# Nanobody swaps against a GIY-YIG nuclease

The nanobody covered a mostly helical surface of a GIY-YIG nuclease from Alphaproteobacteria, along with an adjoining loop and part of a strand. Two tryptophans and several aliphatic side chains made this patch largely hydrophobic, while two arginines and a lysine added positive charge. All structures and binding effects described here were predicted by computation, and none was measured.

Target sequence, possibly one domain of the protein: MSGGWVYIMTNRPDGTLYIGVTADLARRAFQHREPVGEGFTKRYGLRMLIWAEWHDSILLAIQREKTINHWRRSWKVALIVKNNPTWANLYGSLNI

Starting nanobody: QVQLVQSGGGLVQAGGSLRLSCAASVRISDLLAMGWYRQAPGKQRELVADIASNGGIDYADSGKGRFTISRDNAKNTVYLQMNRLKPEDTAVYYCHALLVTPGQDEAWGQGTQVTVSS

The two are predicted to dock like this:
């Protein structure tokens, strides 16, 4: 059973949050950063990868993503800052 | 397993105050959030107040301005200070904790009755 990533994108520290799930984090994070395909459609895009969590099963990753999506914002922010207090963009640290 | 032990409920007249306490069996800095919910008879359990590990606080509108959530990491305890209590605040109050680790559940305290007489 293939695994998956649960991840969070934002536009700035403490900004708008997008939670997603993917089997290929590097490719999916790249797609979120591409302005060309969407132009200005998402009001300057959610291009910072600020949190990611690996799951050995894609079904578990999907369940986790659904759970986190229903959380209050304060819980999402607390999850992020626990391991990424500076809201650093993690995209540059991906093993591409 | 995280256990939450509550204290501080009871009977109070309208306009009075109570402080609820909730002690965790683990360091509360290891939890993602702690908070308080309440359930009146025949109603769904509803949020009262929540404090996340980074210090972020949420209050439900019903108690905003009257209720204050706080924590004491050294005592592994979260508090709910309830002032200017009203009869509609009568409910069973539950302490809640959200765990960080995937696949783990929330933890709930045993509940404490708060009764506000007119």
């Amino acid at each position: 059973m293939s695994g998956g990533w649960v991840y969070i994108m934002t536009n700035r520290p403490d900004g708008t949050l997008y939670i997603g799930v993917t089997a290929d984090l590097a490719r999916r994070a790249f797609q979120h950063r591409e302005p060309v395909g969407e132009g200005f459609t998402k009001r300057y895009g959610l291009r910072m990868l600020i949190w990611a969590e690996w799951h050995d099963s894609i079904l578990l990753a999907i369940q986790r993503e659904k759970t986190i999506n229903h959380w209050r914002r304060s819980w999402k922010v607390a999850l992020i800052v626990k391991n990424n207090p500076t809201w650093a963009n993690l995209y540059g640290s991906l093993n591409i | 397993q995280v256990q939450l032990v509550q204290s501080g409920g009871g009977l109070v007249q309208a306009g009075g105050s109570l402080r609820l306490s909730c002690a965790a069996s683990v360091r509360i800095s290891d939890l993602l959030a702690m908070g308080w919910y309440r359930q009146a008879p025949g109603k769904q359990r509803e949020l009262v107040a929540d404090i996340a590990s980074n210090g972020g606080i949420d209050y439900a509108d019903s108690g905003k301005g009257r209720f204050t959530i706080s924590r004491d990491n050294a005592k592994n305890t979260v508090y709910l200070q309830m002032n200017r209590l009203k009869p509609e605040d009568t409910a069973v109050y539950y302490c809640h904790a959200l765990l960080v680790t995937p696949g783990q559940d929330e933890a709930w305290g045993q509940g404490t009755q708060v009764t506000v007489s007119s």

Residues are numbered sequentially along each chain, without an antibody numbering scheme. Each trial made one swap in the template, meaning the best design so far, and was compared with it. A swap was carried forward only where stated.

Trial 1. N54D changed a CDR2 asparagine that rested against the target's Ala78 and Val81. The swap was predicted to destabilize the complex severely. No reliable binding pose emerged. Aspartate is nearly the same size as asparagine, so the likely cost was placing a negative charge against two nonpolar side chains.

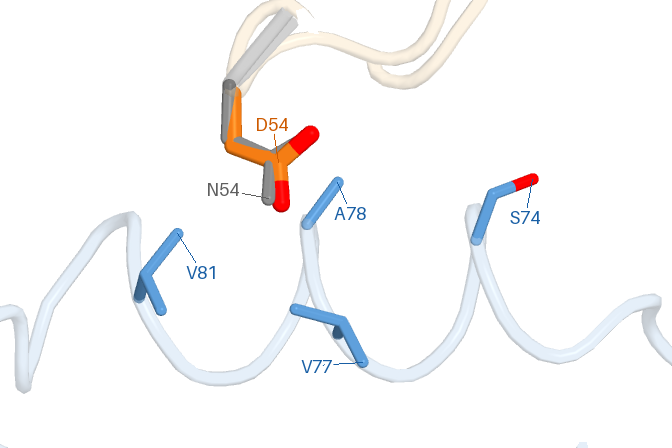
N54D laid onto the template's pose, with the old side chain in gray, the new one in orange and target Ser74, Val77, Ala78 and Val81 in blue. Here and below, any dashes link polar atoms that lie close in one sampled model; the text counts only contacts that most of the models share.

Trial 2. A33F put a phenyl ring in place of the CDR1 alanine that touched the target's Trp75. Predicted affinity fell sharply, and the nanobody could not be placed with confidence. The space beside the tryptophan probably had room for a methyl group but not for a ring.

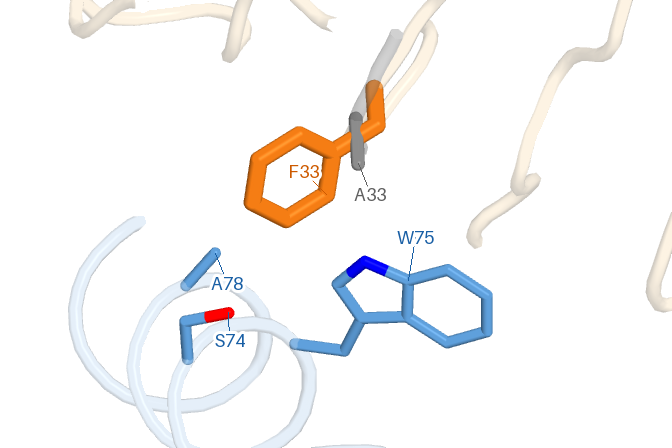
A33F beside target Ser74, Trp75 and Ala78.

Trial 3. L31F replaced a CDR1 leucine that had no consistent contact with the target. It was predicted to be very harmful and left the binding mode uncertain. The contacts did not explain this, although the leucine may have supported the shape of its loop.

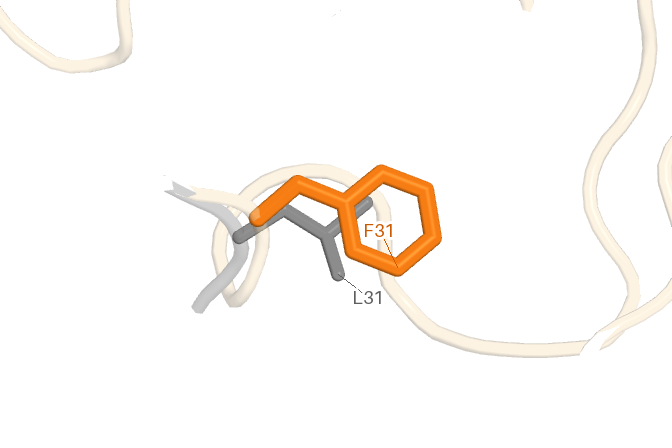
L31F, with no target residue near enough to be drawn.

Trial 4. S53L enlarged a CDR2 serine that only grazed the target's Ala78. The swap was predicted to be harmless but brought no gain. Leu53 reached target Lys82, while the binder's Asn54 lost its packing against Ala78, so one contact may simply have been traded for another.

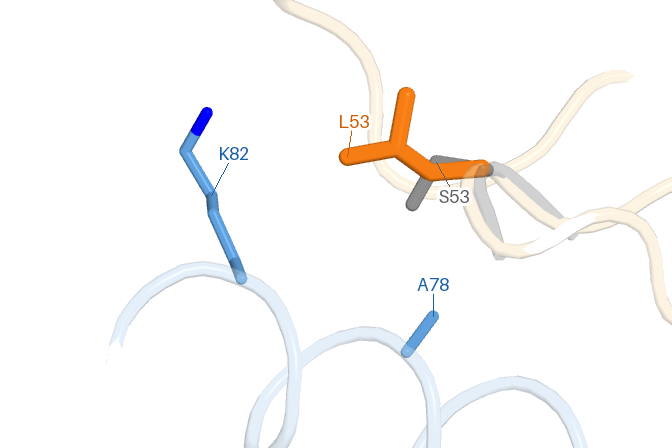
S53L with target Ala78 and Lys82.

Trial 5. D50G removed a CDR2 side chain that both hydrogen-bonded to the target's Trp75 and lay against it. This was predicted to impair binding greatly, and no dependable pose was found. Glycine could replace neither side-chain interaction, and its flexibility may also have loosened the local backbone.

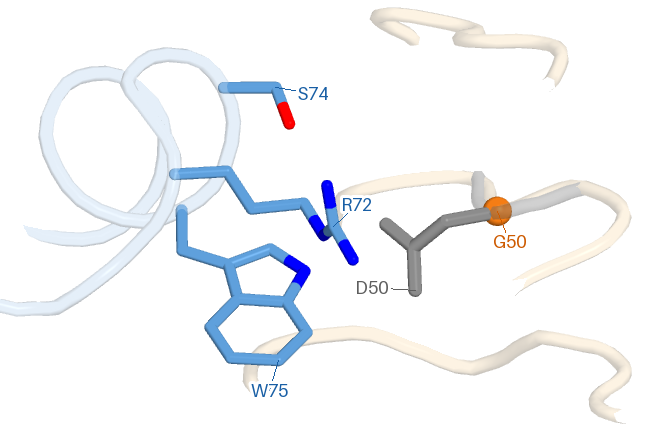
D50G laid onto the template's pose, near target Arg72, Ser74 and Trp75.

Trial 6. L32Y exchanged the CDR1 leucine nestled among the target's Trp71, Ala78 and Leu79. The change was predicted to be highly damaging. The complex had no well-defined arrangement, plausibly because the longer, flat tyrosine and its polar hydroxyl fitted this hydrophobic patch poorly.

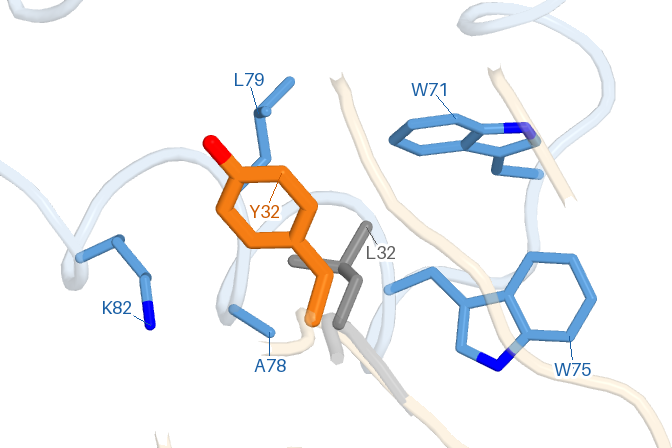
L32Y among target Trp71, Trp75, Ala78, Leu79 and Lys82.

Trial 7. L98Y altered the CDR3 leucine that contacted both Trp71 and Trp75 of the target. Predicted affinity dropped steeply, with no trustworthy pose to inspect. Aromatic rings can stack well on tryptophan, but this site may have lacked the room or the geometry for it.

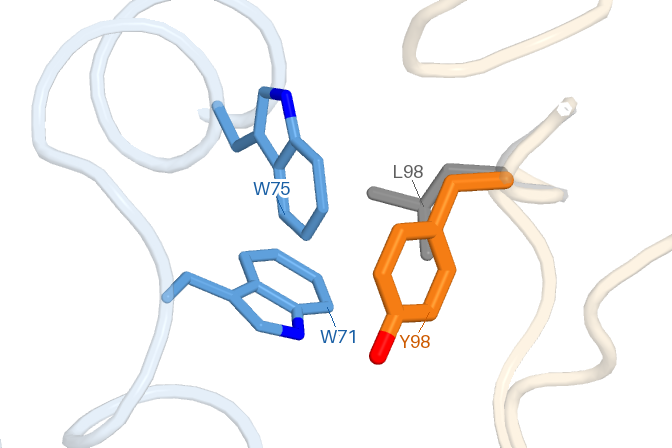
L98Y next to target Trp71 and Trp75.

Trial 8. V100P replaced a CDR3 valine that leaned on the target's Lys82 and made a backbone hydrogen bond to its Arg64. The swap was predicted to stabilize the complex substantially, and the variant became the template. Pro100 kept both interactions, although the binder's Asn54 no longer packed against target Ala78. With no new contact to account for the gain, a reasonable inference was that proline's ring held CDR3 closer to its bound shape.

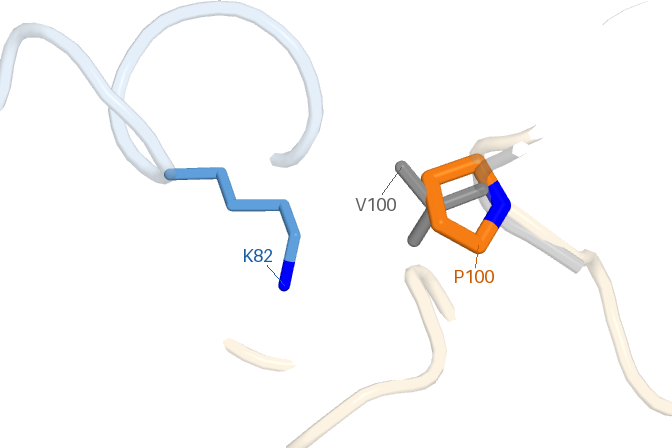
V100P beside target Lys82.

Trial 9. P102Q changed the CDR3 proline lying against the target's His55 and Arg64. It was predicted to impair binding heavily. Gln102 still touched His55 and added a hydrogen bond to the backbone of target Trp54, but its packing with Arg64 disappeared, as did that of the binder's Ala52 with target Ser74. The new bond apparently could not repay the lost packing and loop rigidity.

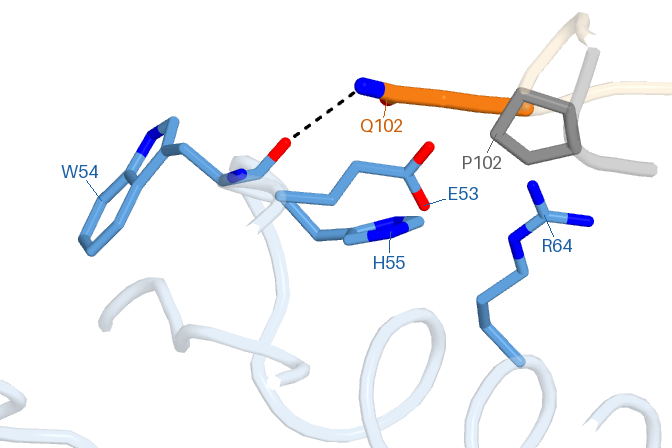
P102Q with target Glu53, Trp54, His55 and Arg64.

Trial 10. P100R substituted arginine for the proline that contacted the target's Lys82 and bonded through its backbone to target Arg64. Predicted affinity fell far below the template's, and the nanobody's placement became uncertain. Unlike valine or proline, arginine brought a long, positive side chain toward two positive residues, which probably added repulsion to the loss of backbone restraint.

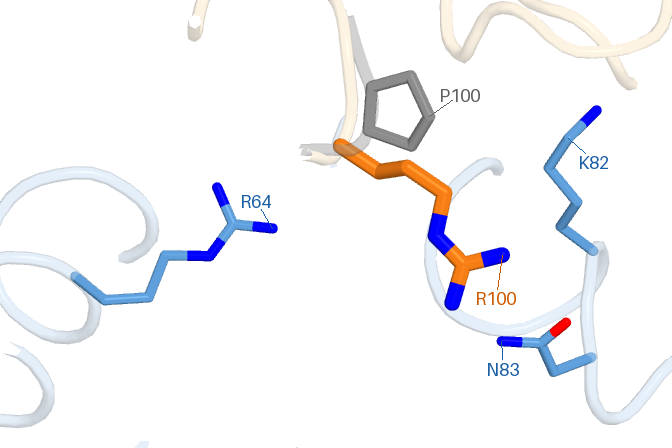
P100R near target Arg64, Lys82 and Asn83.

Trial 11. A52S added a hydroxyl to the CDR2 alanine that sat against the target's Ser74. It was predicted to be tolerated, with no real advantage. Ser52 made the same contact, suggesting that either small side chain fitted there.

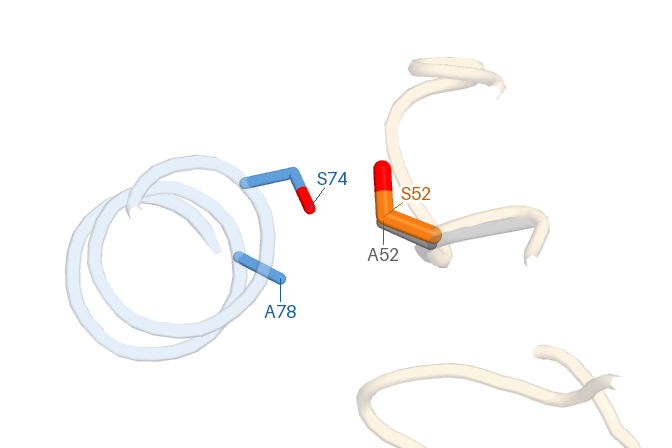
A52S beside target Ser74 and Ala78.

Trial 12. L98F put phenylalanine in place of the leucine contacting the target's Trp71 and Trp75. The swap was predicted to destabilize the complex strongly and gave no convincing pose. Since phenylalanine lacks tyrosine's hydroxyl, the two results at this position pointed to the ring's bulk or shape as the shared problem.

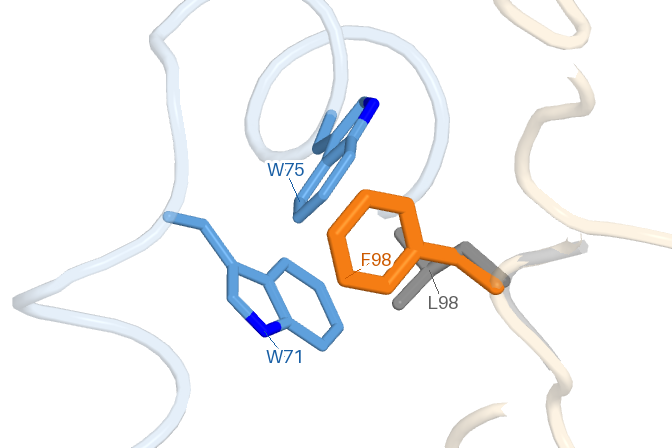
L98F laid onto the template's pose, with target Trp71 and Trp75.

Trial 13. T101S trimmed a methyl group from a CDR3 threonine that just brushed the target's Arg64. Predicted affinity stayed about level. Serine made the same faint contact, so the methyl seemed to contribute little.

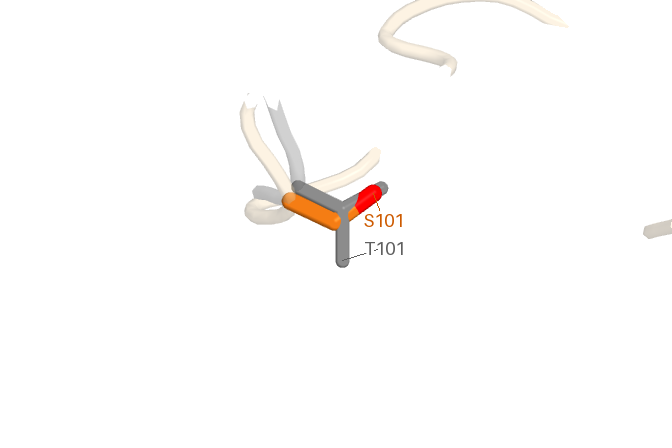
T101S, with no target residue within drawing distance.

Trial 14. D58P replaced a CDR2 aspartate that had hydrogen-bonded to the target's Ser74 in the starting design and formed a salt bridge with target Arg72 in the template. The swap was predicted to be very damaging. Pro58 made no lasting contact, while Arg72 gained a salt bridge with the binder's Asp50 and packing from its Tyr59. These apparently did not make up for the lost pairing, and proline may also have distorted the backbone.

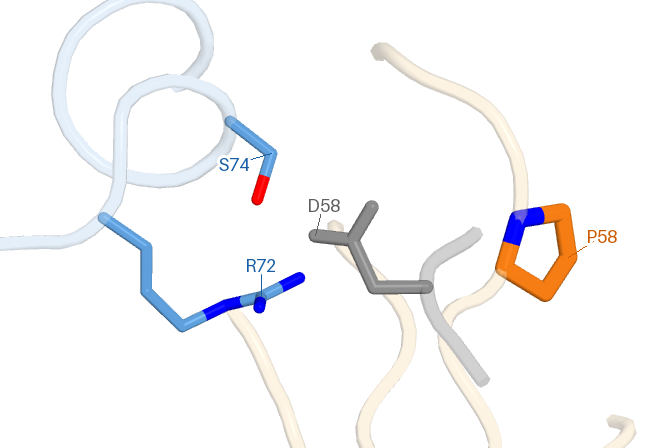
D58P near target Arg72 and Ser74.

Trial 15. S29K lengthened a CDR1 serine in marginal contact with the target's Lys82. The effect on binding was predicted to be neutral. Lys29 also only skirted Lys82, and its charge could probably stay in solvent, away from the like charge.

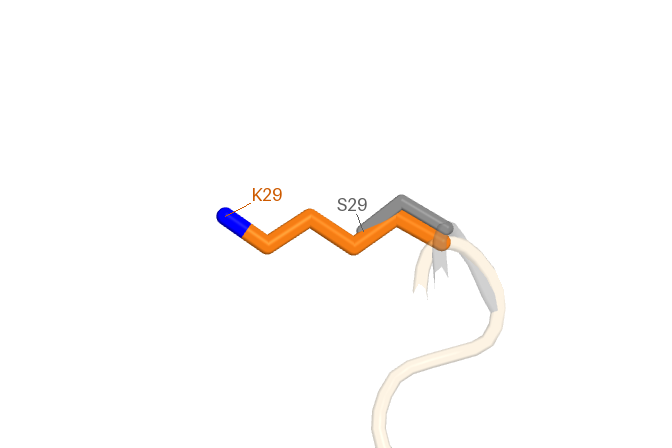
S29K, with no target residue close enough to appear.

Trial 16. G56A added a methyl group to a CDR2 glycine that had no persistent target contact. It was predicted to improve binding and joined Pro100 in the template. Ala56 touched target Ser74 only lightly, so the benefit may have owed as much to a less flexible loop as to that contact.

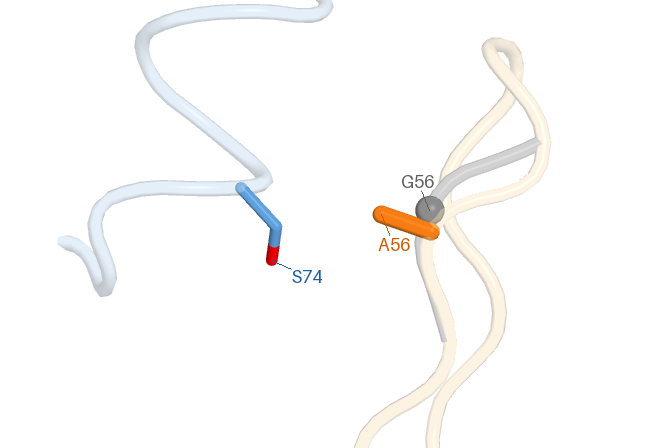
G56A beside target Ser74.

Trial 17. N54P replaced the CDR2 asparagine, which by then made only glancing contact with the target's Val77 and Val81. Predicted affinity rose, and the swap was carried into the template. Pro54 settled against target Ala78 and Val81. Its nonpolar ring probably suited this face of the helix better than an amide or the charged aspartate tried earlier, and it may have steadied the loop too.

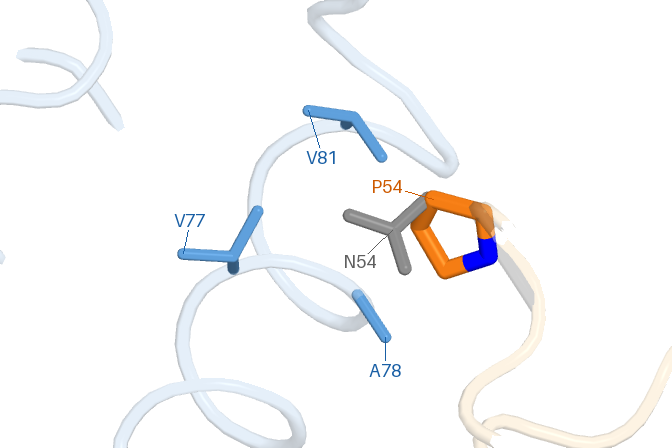
N54P with target Val77, Ala78 and Val81.

Trial 18. S53P changed the neighbouring serine, which lightly touched the target's Ala78. It was predicted to be markedly harmful. Pro53 only skimmed target Ser74 and Ala78, and the binder's Pro54 lost its packing with Ala78. Because leucine had been tolerated here in an earlier template, the backbone constraint of two consecutive prolines was a likelier cause than side-chain size.

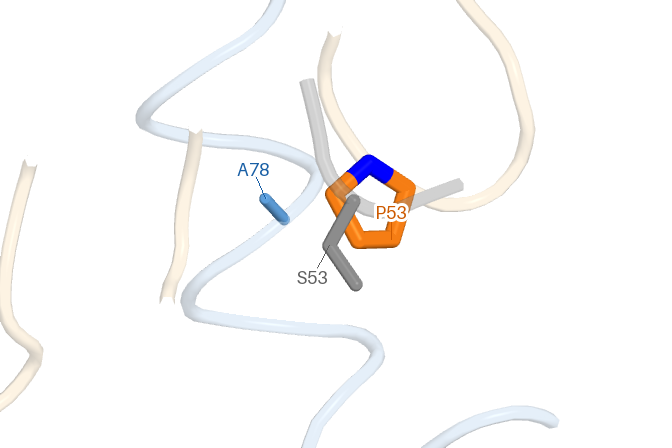
S53P beside target Ala78.

The best design overall carried N54P/G56A/V100P. It was predicted to bind far better than the starting nanobody, and its interface was modelled with confidence.

Final nanobody: QVQLVQSGGGLVQAGGSLRLSCAASVRISDLLAMGWYRQAPGKQRELVADIASPGAIDYADSGKGRFTISRDNAKNTVYLQMNRLKPEDTAVYYCHALLPTPGQDEAWGQGTQVTVSS

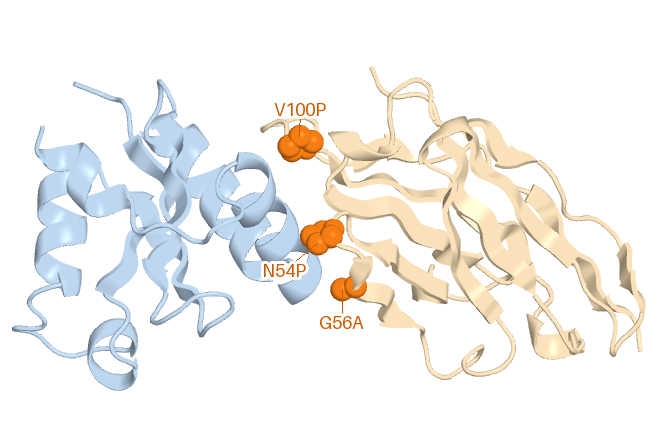
The final complex, with the target in pale blue, the binder in pale orange and the side chains changed by N54P/G56A/V100P as orange spheres.

The predictions favored a binder that surrounded the target's Trp71 and Trp75 with Leu32, Ala33, Asp50, His96 and Leu98. Positions 32 and 98 did best with leucine, 33 with the small alanine and 50 with the hydrogen-bonding aspartate, while His96 was never varied. Around this core, they favored an acidic Asp58 facing target Arg72, a compact nonpolar Pro54 on target Ala78 and Val81, and alanine over glycine at 56. In CDR3 they favored proline at both 100 and 102, covering target Lys82, Arg64 and His55. Binder positions 29, 52 and 101 each accepted the one alternative tried.

The predictions disfavored aromatic rings at binder positions 31, 32, 33 and 98, a negative charge at 54, arginine at 100 and the loss of Asp50 or Pro102. Proline was predicted to help at 54 and 100, where it kept or restored packing, but to harm at 53 and 58, where existing contacts were lost.